A single tryptophan sits in a loop at this binding site on the transcriptional regulator MraZ, from unclassified Lentisphaerota. The rest of the site mixes hydrophobic helical surfaces with charged side chains. All structures and effects described here came from computation, and none was measured experimentally.

Target sequence: MNSNTQMTAGGRWFFGEYECAVDGQRRILLPSAWRAEKPSEDHFFLLPGRDKSLQLVPGEMFVELLQQLRRVSFADRDASRALAALGSRAQECRCDRQGRFAIGPRLLTHAGLTGRVVLVGAVTTVQLWAPEAWASVGTDDETGLDVIRNIQQQPGETLLDILRKALKS

Starting design, a three-helix minibinder of 69 residues: QEISDDELIEFLIFLMQYMSMYKRSGSEVSLEDVIEEFENYLKENGFENDPEALSLIRKFVEAFRKQKQ

Predicted structure:
Amino acid sequence: MNSNTQMTAGGRWFFGEYECAVDGQRRILLPSAWRAEKPSEDHFFLLPGRDKSLQLVPGEMFVELLQQLRRVSFADRDASRALAALGSRAQECRCDRQGRFAIGPRLLTHAGLTGRVVLVGAVTTVQLWAPEAWASVGTDDETGLDVIRNIQQQPGETLLDILRKALKS
Amino acid sequence: QEISDDELIEFLIFLMQYMSMYKRSGSEVSLEDVIEEFENYLKENGFENDPEALSLIRKFVEAFRKQKQ
């Protein structure tokens, strides 16, 4: 299936919701639907997200973000703020031969992960949640968008609304 | 109040997701509209007094746009 098969995580789409175990070495097995043909070549960065979530970002996407910030930062102190924040918070994740990756203790604590994790496809990235946290914020796209919009503002056309429209077309 | 570093990072990742989907779909979306929506988001959420974050986002979007050229 050439048109939908991706060599790297940066070209893959992540759809669906899966629940996985966190093993005794703080590792999670990436769902088979999301694994590369050769999982040990999968490279991600894991970042703290909103509402006690984690964002698992394909390595190619994260590197592109850094490159864009570096293009800005040659003469700009604002980009230095962003680079420092990213560098201090990100954890590099390389998958093993089975497609497992480890989560550092600080990120486990941030998300409250103890034994089970819910992995939610966010199209180009993956979100990781403790099951109880995921249940309390919602389990569908509309609920997730409502949480993002709850910062004392009436919902209007947000960037998420724009993305939803783009995804449906 | 000014946007926190955590919020800035979350938005930068969100914006990168948006631009990545835009590139993959082949659609043309006005970068000026994206910048305007981000400015409205900041204003609606009380971050209107963070000119450094706004400046960074504008520069980031422009740098991403130039990558296509």

Mutations always refer to the binder. Each variant was built on the current lead and compared with it, beginning with the starting design.

## F11I+R24L+K43Y

R24, on helix 1, hydrogen-bonded to the target backbone at G10 and R12 and lay against G11 and W13. F11 and K43 had no stable target contacts. Predicted affinity was essentially unchanged, and the starting design stayed. In a shifted pose, L24 kept only the W13 contact, while binder L12 gained target L69, perhaps offsetting the lost bonds.

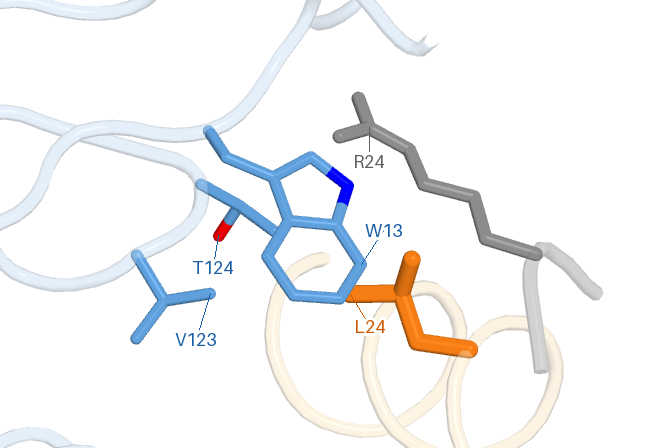
R24L near target W13, V123 and T124, with the old side chain gray (overlaid on the new pose), the new one orange and target residues blue. In every panel, a dashed line is a polar contact in that particular model; the text goes by what most predictions agree on, which may be fewer bonds.

## E37S+E52T

E37, on helix 2, made no lasting contact, while E52, on helix 3, pressed against the like-charged target D78. Predicted affinity increased greatly, making this the current lead. The pose shifted, T52 hydrogen-bonded to D78, and S37 grazed target E157. Trading repulsion for a hydrogen bond probably helped, although neither mutation was tested alone.

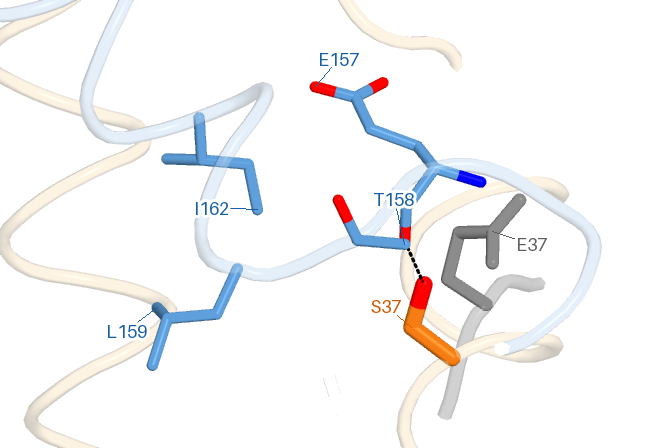
E37S near target E157, T158, L159 and I162.

## M16Q

M16, on helix 1, rested against target M61, E64 and L65. Glutamine was expected to enhance affinity and was carried forward. It kept all three contacts and added a hydrogen bond to E64. A similarly long side chain with a polar tip appears to suit this boundary between hydrophobic and charged surface.

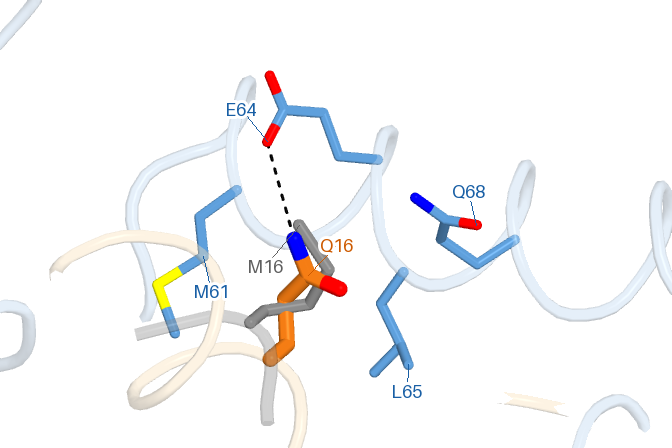
M16Q beside target M61, E64, L65 and Q68.

## L12Y+Y41D+L56W

L12 nestled among target L65, A82 and L86, Y41 hydrogen-bonded to target R50, and L56 touched target D78. Predicted affinity decreased sharply, and the variant was dropped. No reliable pose emerged, so crowding by the larger aromatic rings and loss of the R50 bond are only possible explanations.

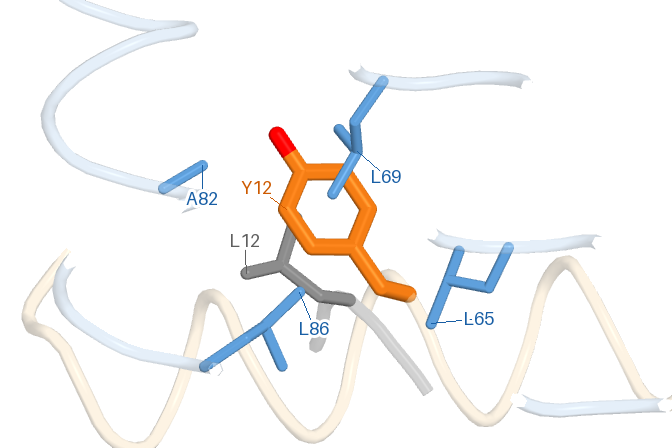
L12Y with target L65, L69, A82 and L86.

## S4T+E44D

S4, near the N-terminus, brushed target R81, and E44, on helix 2, formed a salt bridge with target R149. The pair was expected to reduce affinity and was set aside. T4 behaved like serine, but D44 lost the bridge and only skimmed target Q153. Aspartate may have been too short to reach R149.

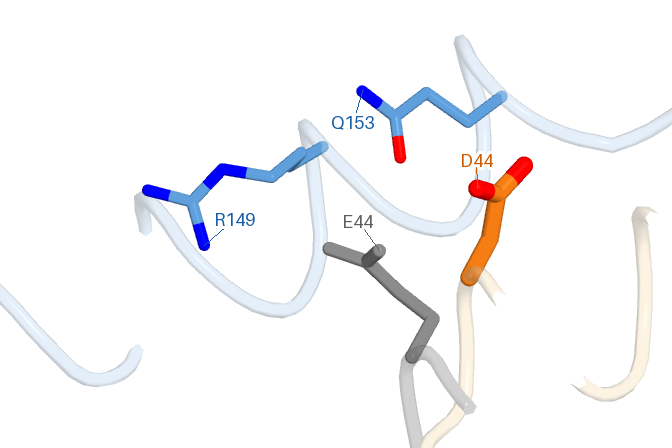
E44D near target R149 and Q153.

## M21L+A63N

M21, on helix 1, contacted target V123, T124 and L159, while A63, on helix 3, lightly touched target Q68 and R71. Predicted affinity increased, and the variant became the current lead. L21 settled against target W13, T124, L163 and A166, and N63 hydrogen-bonded to the Q68 backbone. Either gain could have outweighed the loss of the bond between binder Q17 and target T125.

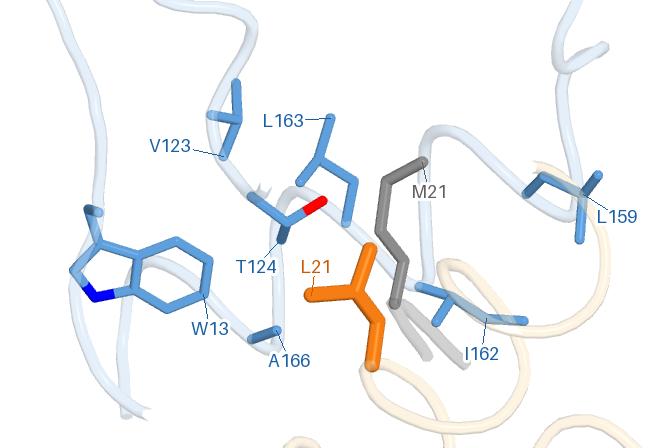
M21L among target W13, V123, T124, L159, I162, L163 and A166.

## Y18V+T52E

Y18, on helix 1, leaned on target L159, and T52 hydrogen-bonded to target D78. A large decrease in predicted affinity left the current lead in place. The pose moved, V18 contacted target L163, and E52 again brought a negative charge to D78. This supported the earlier inference about repulsion, though the smaller valine may also have contributed.

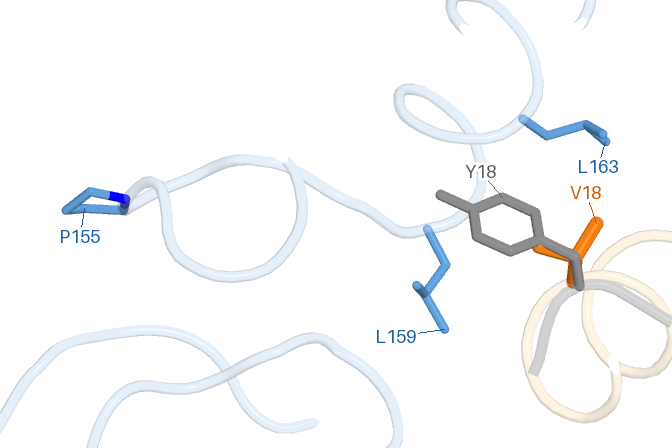
Y18V near target P155, L159 and L163.

## E10D

E10, on helix 1, lay along target R50 and formed a salt bridge with it. Predicted affinity decreased with aspartate, so glutamate stayed. D10 kept the bridge and added a hydrogen bond to target Q55, but no longer packed against R50. Length therefore seemed to matter as well as charge.

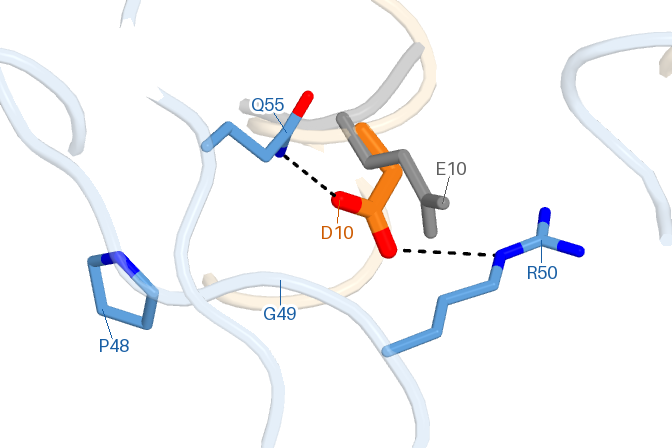
E10D beside target P48, G49, R50 and Q55.

## D33S

D33, on helix 2, made only glancing contact with target T158. Serine was expected to reduce affinity and was not kept. S33 had no persistent contact, and binder L21 and S25 lost their hold on target A166. The local contacts did not explain this effect.

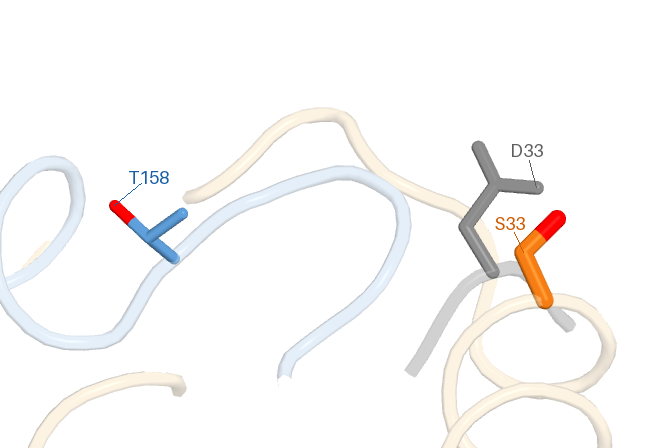
D33S near target T158.

## R24N

In the current lead, R24 rested on target W13. Predicted affinity decreased with asparagine, and arginine was retained. N24 hydrogen-bonded to the backbone of target A9 but left W13. Since leucine had kept that contact in an earlier variant with no net effect, covering the ring may matter more than carrying a charge.

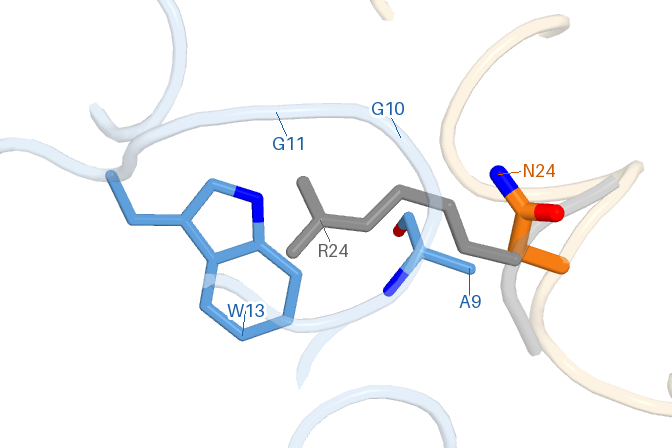
R24N near target A9, G10, G11 and W13.

## L21Y

L21 fitted among target W13, T124, L163 and A166. Tyrosine lowered predicted affinity and was discarded. Of those partners, Y21 kept W13 and L163, while the pose shifted and binder F14, Y18 and Y22 lost hydrophobic contacts. The larger ring probably displaced helix 1.

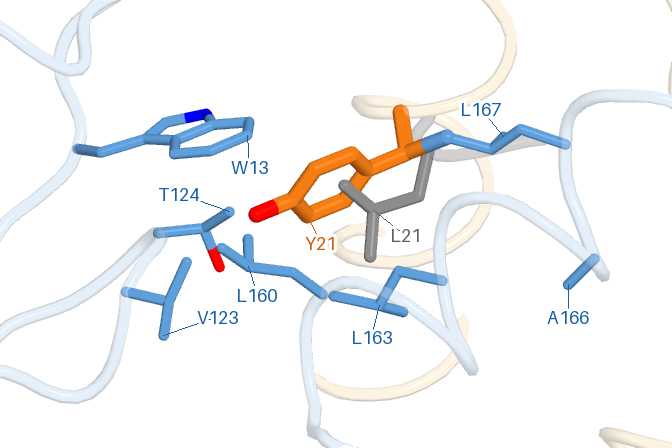
L21Y among target W13, V123, T124, L160, L163, A166 and L167.

## Y22W

Y22, at the end of helix 1, lay against target I162. Predicted affinity held about steady, so the current lead stayed. W22 touched the same residue, suggesting that the extra ring surface found little more to cover.

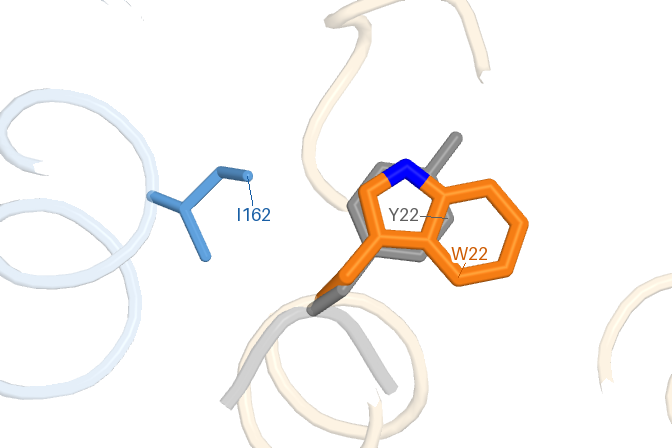
Y22W beside target I162.

## L12A+E28Q+N63E

L12 contacted target L65, A82 and L86, loop residue E28 grazed target K165, and N63 bonded to the backbone of target Q68. This combination was expected to reduce affinity greatly and was rejected. A12 reached only L65, E63 touched Q68 without the hydrogen bond, and Q28 changed little. An underfilled hydrophobic patch and the missing bond were both plausible causes.

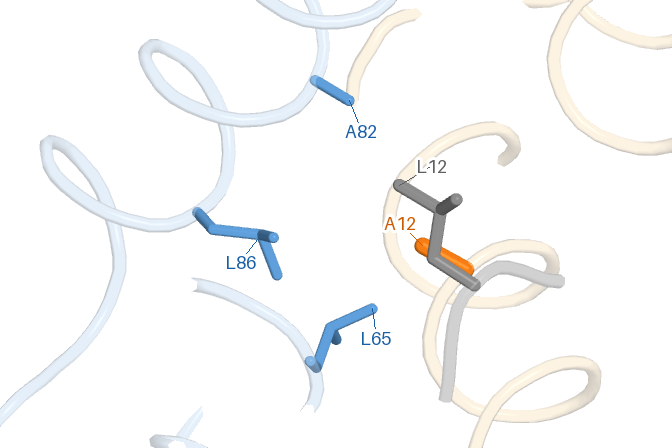
L12A with target L65, A82 and L86.

## I13G

I13, on helix 1, covered the target's strand residues L47, Q55 and V57. Predicted affinity decreased steeply, and isoleucine stayed. G13 scarcely reached Q55, and the pose shifted. Removing the side chain probably left a gap, and glycine's flexibility may also have destabilized the helix.

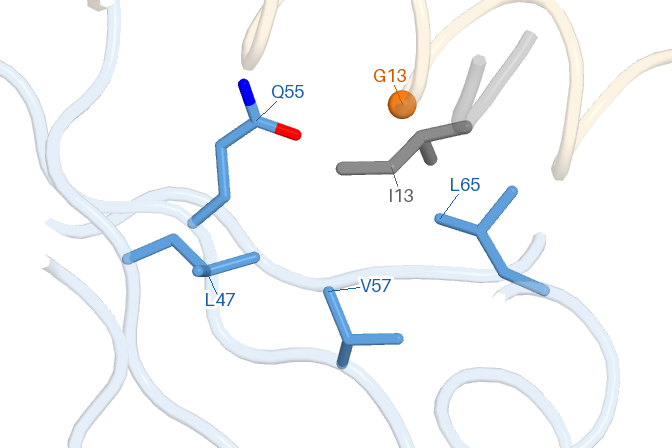
I13G near target L47, Q55, V57 and L65.

## S37Y+S55K

S37 touched target L159, and S55, on helix 3, hydrogen-bonded to target D78. Together the mutations were expected to reduce affinity, so neither was kept. Y37 met target I151 instead, and K55 formed salt bridges with target D76 and D78. Several helix 1 contacts rearranged, suggesting that the bulkier residues disturbed the fit despite the favorable charges.

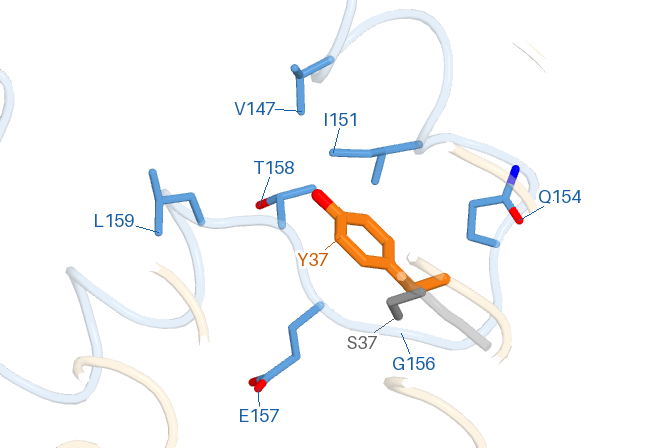
S37Y near target V147, I151 and the Q154 to L159 stretch.

## L21I+P51D

L21 contacted target W13, T124, L163 and A166, while P51, at the start of helix 3, lay just within reach of target D78. Predicted affinity decreased greatly, and the current lead was retained. I21 kept T124 but exchanged the other partners for target L159 and I162, and D51 put an acid near D78. Altered branching, charge repulsion or both may have been responsible.

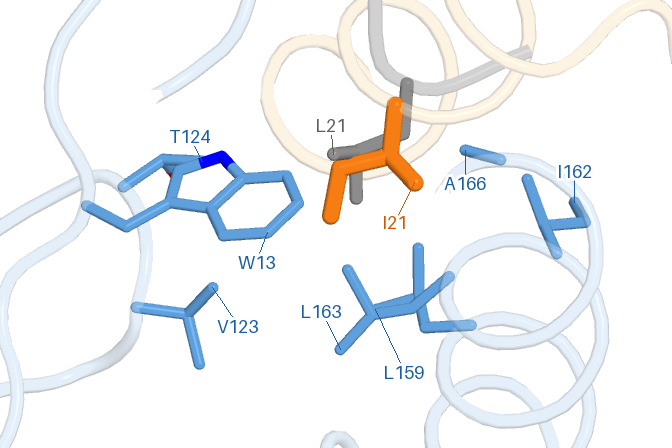
L21I among target W13, V123, T124, L159, I162, L163 and A166.

## N45F+L56I+K59I

N45, on helix 2, had no stable partner. On helix 3, L56 touched target D78, while K59 contacted target V72 and formed salt bridges with D76 and D78. Predicted affinity increased, and all three mutations were adopted. F45 lay against target R50, I56 kept D78, and I59 kept V72 without the bridges. Binder Q17 and R24 also gained hydrogen bonds to the target. An aromatic ring against arginine may have helped, but no mutation was isolated.

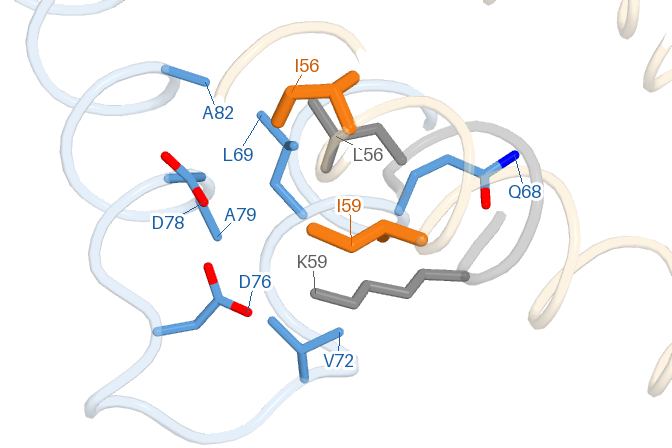
K59I and L56I near target Q68, L69, V72, D76, D78, A79 and A82.

## The resulting design

That variant was the best overall, with a confidently modelled interface and far higher predicted affinity than the start. It carried M16Q+M21L+E37S+N45F+E52T+L56I+K59I+A63N.

Final sequence: QEISDDELIEFLIFLQQYMSLYKRSGSEVSLEDVIESFENYLKEFGFENDPTALSIIRIFVENFRKQKQ

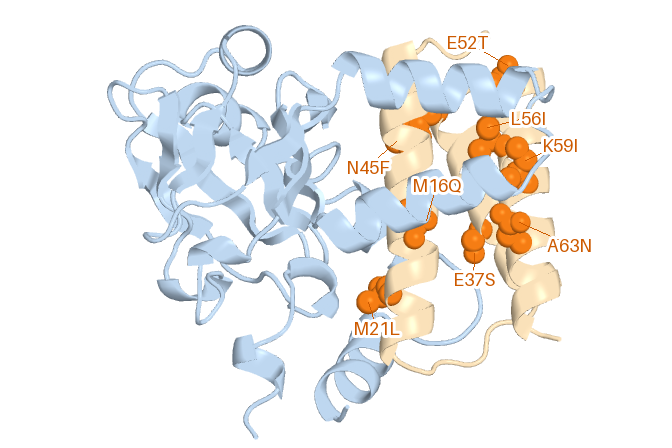
The final complex, with the target pale blue, the binder pale orange and the side chains that differ from the start as orange spheres.

## What the target wants

The predictions favored an interface carried by helix 1, with medium-sized aliphatic side chains: L12 against target L65, A82 and L86, I13 on the strands, and L21 beside target W13. They also favored Q16 bonding to target E64, and a side chain at binder position 24 that covers W13.

On helices 2 and 3, the preferred designs offered the small hydroxyl residues T52 and S55 to target D78, and N63 to target Q68. Target R50 was met by binder E10, Y41 and F45, and target R149 by binder E44. Much of this evidence came from combined mutations, so individual contributions remained uncertain.

The predictions argued against placing acids near target D78, shortening the binder's glutamates at 10 and 44, stripping side chains from 12 or 13, and putting tyrosine at 21. Added salt bridges did not guarantee higher predicted affinity, and a close fit seemed to count for more.